Student: The target is a blue (type 1) copper domain-containing protein from Bacillales, possibly just one domain of it.

Target sequence: MSNFVFSPATLEISKGDTVTFINRDEIGHTATADDESFDTGILEQDDEQKITFAKTGNFSYYCAPHPGMKGTIVVKDP

Starting nanobody: QVQLAETGGGLVQPGGARTLSCAASESDFSKYIMGWYRQAPGKPRELVAEITTDGRINYGDSLKGRFTISRDNAANTVNLQMNNLAPEDTALYYCNALRPYEYFSVDYWGQGTQVTVSS

A model of the two together, with the target as the first chain:
Amino acid sequence: MSNFVFSPATLEISKGDTVTFINRDEIGHTATADDESFDTGILEQDDEQKITFAKTGNFSYYCAPHPGMKGTIVVKDP
Amino acid sequence: QVQLAETGGGLVQPGGARTLSCAASESDFSKYIMGWYRQAPGKPRELVAEITTDGRINYGDSLKGRFTISRDNAANTVNLQMNNLAPEDTALYYCNALRPYEYFSVDYWGQGTQVTVSS
Repeated sequence: MSNFVFSPATLEISKGDTVTFINRDEIGHTATADDESFDTGILEQDDEQKITFAKTGNFSYYCAPHPGMKGTIVVKDP
Repeated sequence: QVQLAETGGGLVQPGGARTLSCAASESDFSKYIMGWYRQAPGKPRELVAEITTDGRINYGDSLKGRFTISRDNAANTVNLQMNNLAPEDTALYYCNALRPYEYFSVDYWGQGTQVTVSS
């Protein structure tokens, strides 16, 4: 079984910062928020999508095809 | 999370020169692609210059040889030397640090330093 991991598992950013999700694997991945605030959809190999975080808070997310592949974006005031 | 602090902004006469400096509060500074961007009121933020982890430099198209970026990994700084300044260079200048990871990358931004070119 492949071991896909978002690393770092917890990423701290400031309100207004952008995270670019990138898939370089041959298998598809998503970054899908548990609260439905963002979802890249399937990123195929070499696809990327930018997500800008406009609100403070803790945003847990996972890869839909690989539910054990999880992370959290912590958005703080600058 | 990297903290970026820009210095060197201010009022400058047309034709003048100025060096902007950006200090980064991170031990992994050499792993960041560093850059300078600027934003004039009512305009989109634009690339001024970036310098990669391996030292390759890219300049914004309109800046042809007037601006020079350099980095000092020992001091955790990136500098922008600006020469022959004109009123159209008036903008808020932002330091940027790009940190790549396996499945995402993050852009970090400073607060910006204002450069105003006035008669």

Tutor: Every structure and binding outcome here is computed, not measured in an experiment.

Student: Numbering each chain sequentially, is a nanobody with Asp54Asn, Pro100Leu and Glu102Pro worth synthesizing for tighter predicted binding?

Tutor: No, it is predicted to bind worse than the start. Positions 54 in CDR2 and 100 in CDR3 make no steady contact before or after. Pro102 removes a negative charge near the target's Asp25, but only grazes its Ser7, Ile22 and Arg24, and the binder's Phe104 loses contact with target Phe6. Proline may constrain the loop unfavorably, though the mutations aren't tested separately.

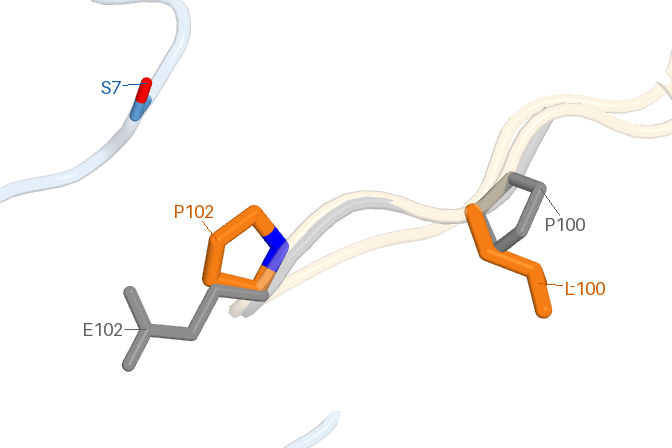
Glu102Pro and Pro100Leu near target Ser7, with old side chains gray, new ones orange and target residues blue. Dashes in these pictures mark polar contacts in a single prediction; the description keeps to bonds found in a majority of the models.

Student: How would Tyr103Phe, Phe104Tyr and Val106Leu in CDR3 change the interaction?

Tutor: They are predicted to weaken it greatly, leaving no reliable bound structure. Originally, Tyr103 packs against the target's Val5, Phe6, Asp25, His29 and Met69 and hydrogen-bonds to Asp25. Phe104 lies against its Phe6, Pro8, Leu11, Val19 and Phe21, and Val106 touches its Leu11. Removing a bonding hydroxyl and adding one at a greasy patch could both be costly.

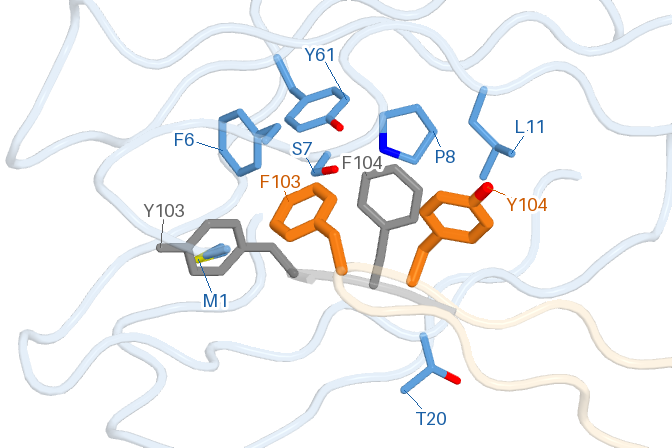
Tyr103Phe and Phe104Tyr with target residues including Phe6, Pro8 and Leu11.

Student: True or false: Glu102Val with Tyr103His would outperform the starting design.

Tutor: False, it is expected to fall far short, with no dependable pose. Valine would remove the repulsion with target Asp25, but histidine is shorter and more polar than tyrosine and may not reach the same partners.

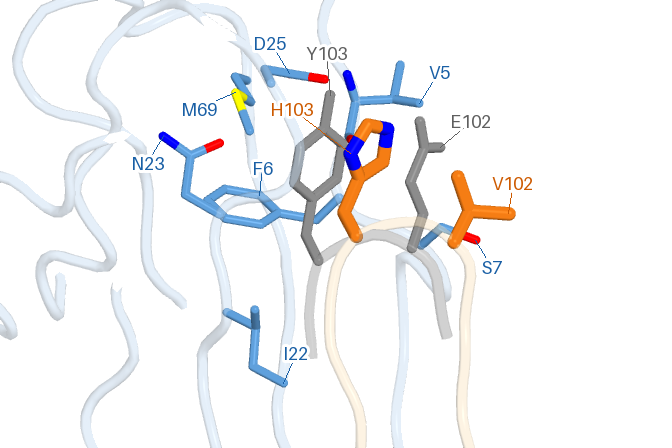
Tyr103His and Glu102Val with target residues including Val5, Asp25 and Met69.

Student: If I leave a design with Tyr103Val, Phe104Met and Ser105Leu off my panel, do I miss a better binder?

Tutor: No, predicted binding declines sharply, and the nanobody cannot be placed with confidence. Ser105 bonds to target Thr20 through its backbone, which leucine could also do in principle. I suspect the loss of both aromatic rings, which supply most of the packing.

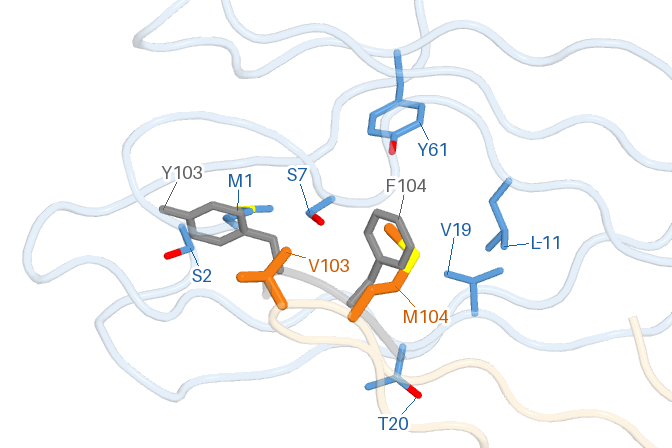
Tyr103Val and Phe104Met with target residues including Leu11, Val19 and Thr20.

Student: What happens to predicted affinity with Tyr103Trp alone?

Tutor: Predicted affinity falls steeply, and no trustworthy pose emerges. Tryptophan is aromatic but bulkier, and lacks the hydroxyl that tyrosine can offer target Asp25. A large ring alone seems insufficient in this design.

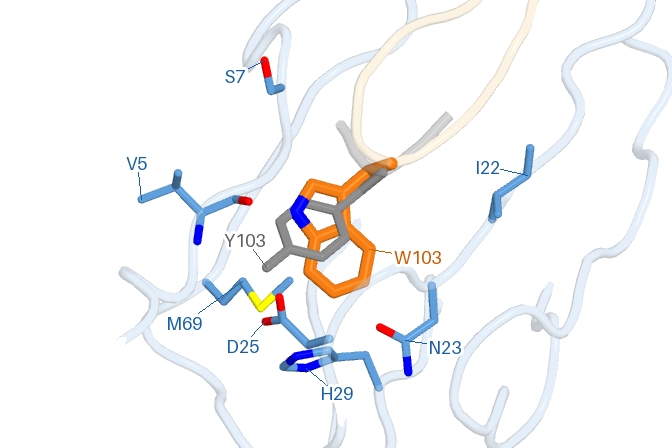
Tyr103Trp with target residues including Val5, Asp25, His29 and Met69.

Student: Is Tyr101Leu with Glu102Asp worth making?

Tutor: No, it is expected to bind far worse, and its placement is uncertain. The binder's Tyr101 rests on target Pro8, and aromatic rings pair well with proline in a way leucine may not reproduce. Aspartate, meanwhile, keeps the negative charge at 102 on a shorter side chain.

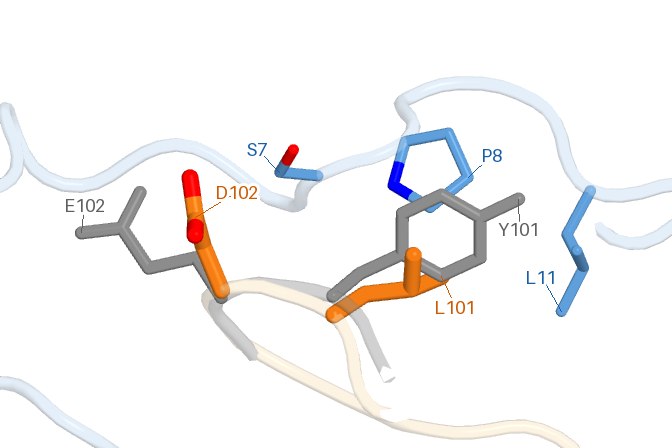
Tyr101Leu and Glu102Asp with target Ser7, Pro8 and Leu11.

Student: How would Tyr101Phe and Tyr103Phe together affect the interaction?

Tutor: The prediction is a much weaker interaction, again without a credible pose. Both rings remain, and only their hydroxyls go. Tyr103 hydrogen-bonds to target Asp25, whereas Tyr101 only packs against target Pro8, so 103 is the likelier cause, though this pair cannot establish that.

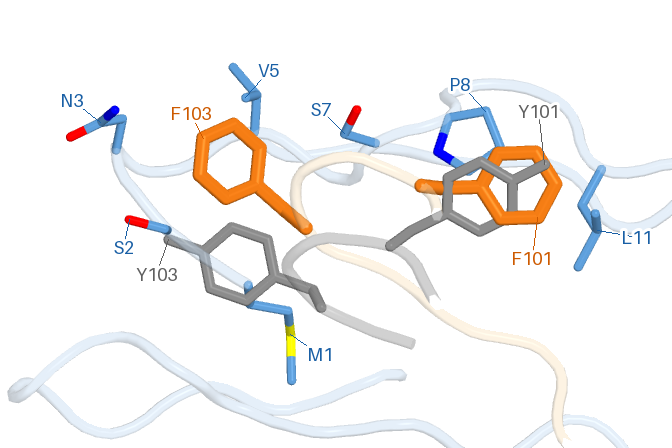
Tyr103Phe and Tyr101Phe with target residues including Val5, Ser7 and Pro8.

Student: True or false: Thr53Ser, Ser105Lys and Asp107Thr would beat the starting design.

Tutor: True, this is predicted to bind better, and it becomes the best design so far. Lys105 keeps the backbone bond to target Thr20 and adds packing on Thr20 and Ile22, plausibly through its long hydrocarbon stem. Thr107 keeps the backbone bond to target Thr18 and sheds a negative charge, which may suit this acidic neighborhood. The binder's Tyr108 now packs against target Asp17, and its Trp109 makes a backbone hydrogen bond to that residue. Position 53 in CDR2 has no steady contact either way. Credit belongs to the set, and all three carry forward.

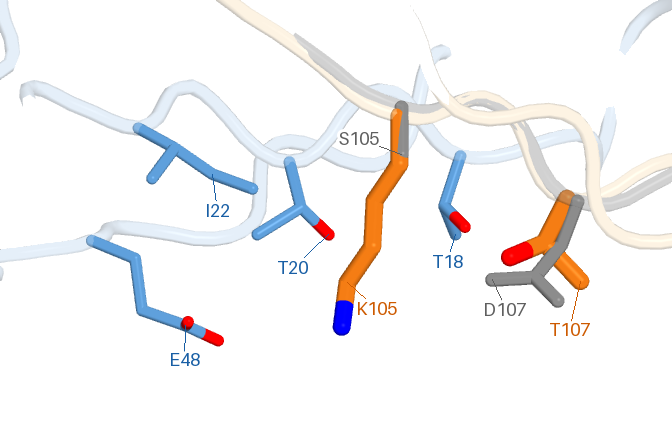
Ser105Lys and Asp107Thr with target Thr18, Thr20, Ile22 and Glu48.

Student: Suppose I skip adding Ser30Ile and Pro100Ser to that design. Would I miss a better binder?

Tutor: Yes, predicted binding improves, making this the best design so far, with both mutations kept. Neither position 30 in CDR1 nor 100 in CDR3 steadily touches the target, before or after, so the contacts don't explain the gain.

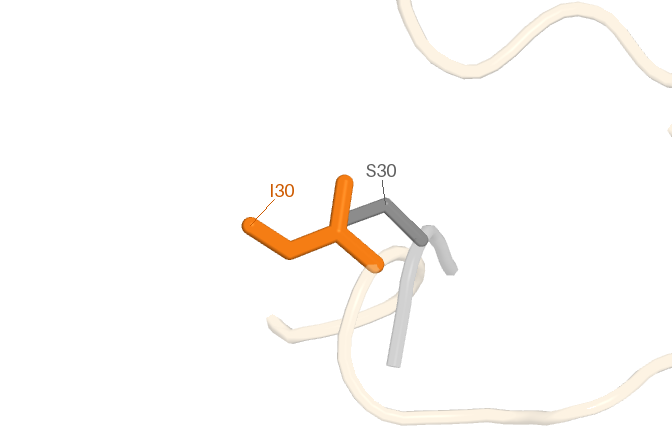
Ser30Ile, with no target residue close enough to be drawn.

Student: What happens to modelled affinity if Tyr103Phe, Lys105Arg and Val106Ile are added?

Tutor: Computed affinity drops a long way. Arg105 gains a salt bridge with target Glu48, and Ile106 reaches target Val19 as well as Leu11. But Phe103 loses the hydrogen bond to target Asp25 and the packing on His29, while the binder's Phe104 comes away from target Phe6. I infer that the new contacts cannot make up for those losses.

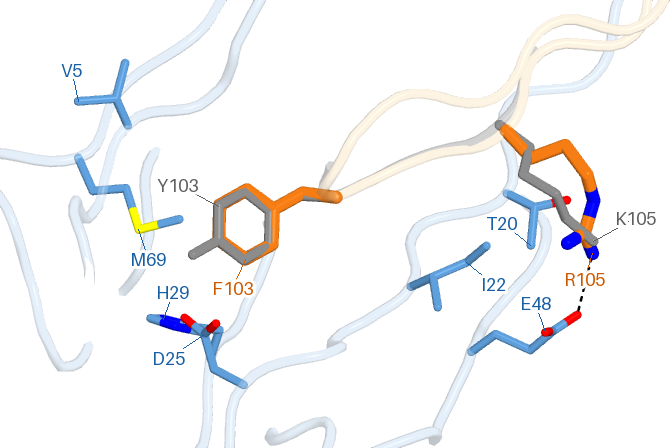
Tyr103Phe and Lys105Arg with target residues including Asp25, His29 and Glu48.

Student: Is Tyr103Trp worth synthesizing on the best design so far?

Tutor: No, it is predicted to bind worse, although this time there is a pose to inspect. Trp103 still packs against the target's Phe6, Asp25, His29 and Met69, and trades packing on Val5 for a hydrogen bond to its backbone. The bond to Asp25 disappears, as does the contact between binder Phe104 and target Phe6. Binder Glu102 is no longer near Asp25, but that relief apparently isn't enough.

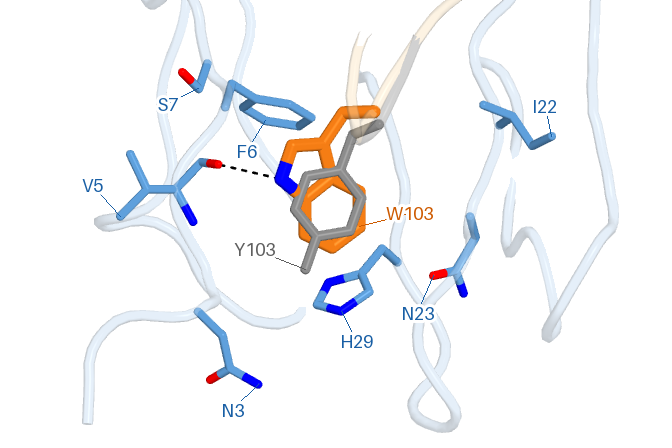
Tyr103Trp with target residues including Val5, Phe6 and His29.

Student: How would Phe104Val, Lys105Ser and Thr107Asp change the interaction?

Tutor: They are expected to weaken it severely, and no convincing pose remains. Two mutations restore starting residues, giving up the lysine that lies across target Thr20 and Ile22. The starting design has a pose with those residues, so suspicion falls on Val104, probably too small to cover the patch around target Phe6, Leu11, Val19 and Phe21.

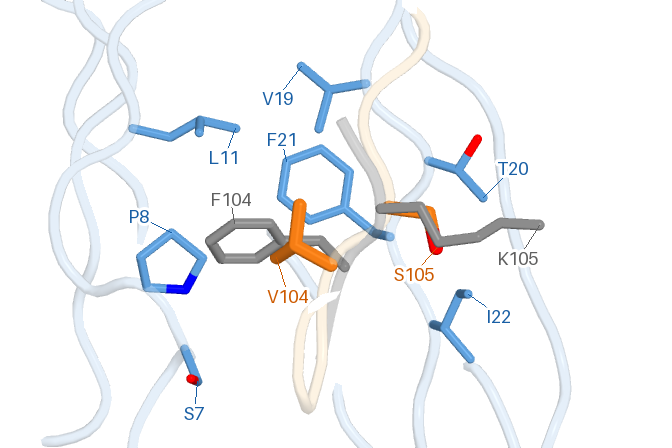
Phe104Val and Lys105Ser with target residues including Leu11, Val19, Thr20 and Phe21.

Student: True or false: Tyr103Arg with Tyr108Lys would outperform the best design so far.

Tutor: False, it is predicted to do far worse. Arg103 forms a salt bridge with target Asp25, and Lys108 forms one with target Asp17, replacing Tyr108's packing, which here is on target Ile13. However, position 103 stops packing against the target's Asp25, His29 and Met69, and binder Lys105 loses its packing on target Thr20. Exposed salt bridges compete with water and may be poor compensation for a well-fitted ring.

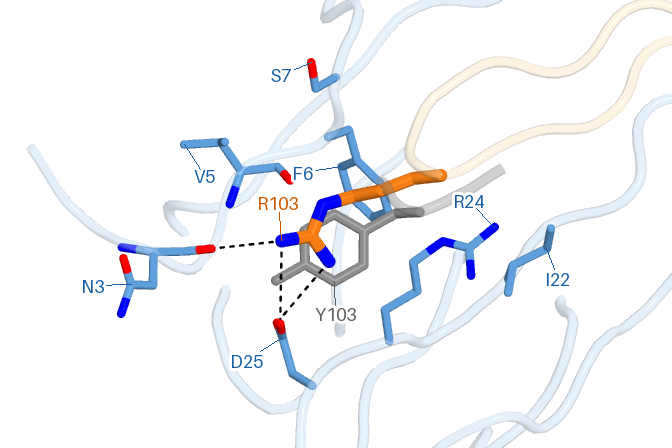
Tyr103Arg with target residues including Val5, Phe6 and Asp25.

Student: Would leaving out Tyr103His, as a single mutation, cost me a better binder?

Tutor: No, modelled binding declines greatly. His103 keeps the backbone bond to target Ile22 and hydrogen-bonds to the backbone of target Val5 and Ser7, but packs only against Phe6. The contacts with target Asp25, His29 and Met69 vanish, and binder Phe104 loses target Phe6. This suggests that tyrosine's reach matters more than additional hydrogen bonds.

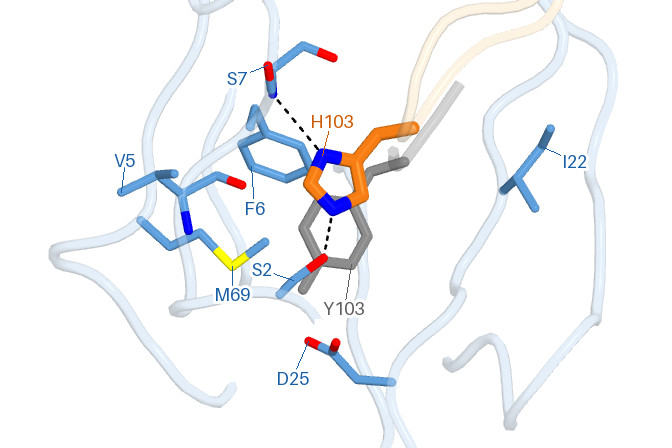
Tyr103His with target residues including Val5, Phe6, Ser7 and Asp25.

Student: What is Tyr101Glu expected to do to affinity?

Tutor: Predicted affinity falls sharply, with no reliable bound structure. The ring resting on target Pro8 is replaced by a flexible, charged side chain, next to the already negative Glu102 of the binder. Lost packing, added charge or both could be responsible, but this mutation alone shows that the position matters.

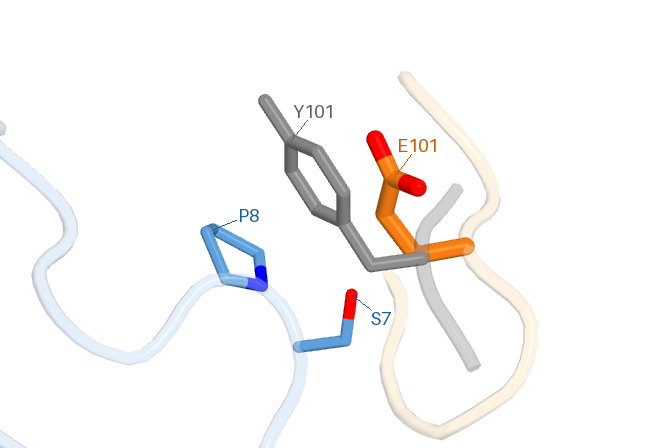
Tyr101Glu with target Ser7 and Pro8.

Student: Is Leu98Ile worth synthesizing?

Tutor: Yes, it is predicted to bind better, and it carries forward into the best design so far. Neither residue at this CDR3 position makes steady contact with the target. Isoleucine favors extended backbones and might help shape the loop, but the contacts offer no explanation.

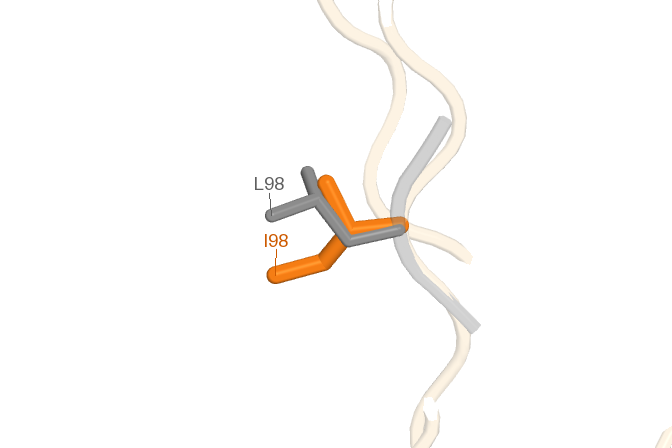
Leu98Ile, with no target residue close enough to be drawn.

Student: With Ile98 in place, how would Tyr103Trp change the interaction?

Tutor: It is predicted to weaken it. Trp103 again bonds to the backbone of target Val5 and forfeits the hydrogen bond to Asp25. Binder Glu102 escapes that aspartate's charge and gains a backbone hydrogen bond with target Arg24, but Phe104 loses target Phe6 and Lys105 loses its packing on target Ile22. The larger ring seems to unsettle its neighbors.

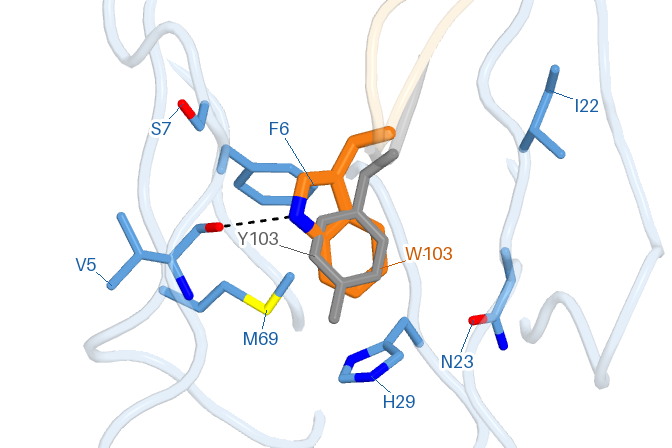
Tyr103Trp with target residues including Val5, Phe6, Ile22 and Met69.

Student: Which design is best overall?

Tutor: The one carrying Ser30Ile, Thr53Ser, Leu98Ile, Pro100Ser, Ser105Lys and Asp107Thr. It is predicted to bind far better than the start, with a confidently modelled interface.

Final sequence: QVQLAETGGGLVQPGGARTLSCAASESDFIKYIMGWYRQAPGKPRELVAEITSDGRINYGDSLKGRFTISRDNAANTVNLQMNNLAPEDTALYYCNAIRSYEYFKVTYWGQGTQVTVSS

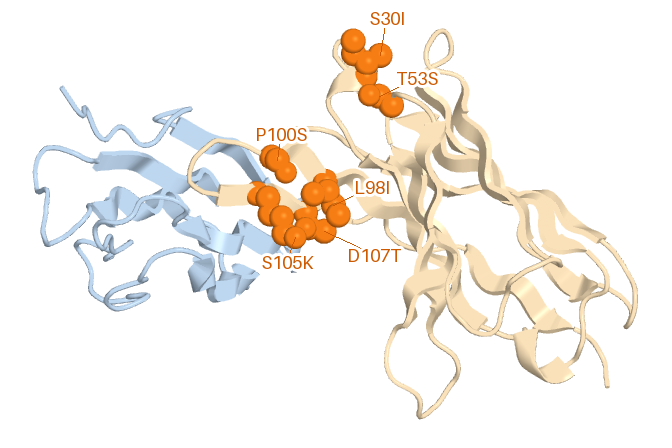
The whole final complex, with the target pale blue, the binder pale orange and side chains that differ from the start as orange spheres.

Student: So what does this target want from a binder?

Tutor: The predictions favor a CDR3 that runs along a target strand, with binder positions 103, 105 and 107 making backbone bonds to target Ile22, Thr20 and Thr18. Binder Trp109 extends the contact to target Asp17, and Gln1 touches target Glu12, Ile13 and Ser14.

Three aromatic residues appear to anchor the loop: Tyr101 on target Pro8, Phe104 on the hydrophobic patch around target Phe6, Leu11, Val19 and Phe21, and Tyr103, which both packs widely and hydrogen-bonds to target Asp25. The evidence is strongest for Tyr103, while Phe104 only ever changes alongside other residues. Beside them, the favored combination has long Lys105 across target Thr20 and Ile22, small hydrophobic Val106 on target Leu11, and uncharged Thr107.

The predictions argue against shrinking those rings, enlarging the one at 103 or removing its hydroxyl, putting an acid at 101, and trading aromatic packing for salt bridges.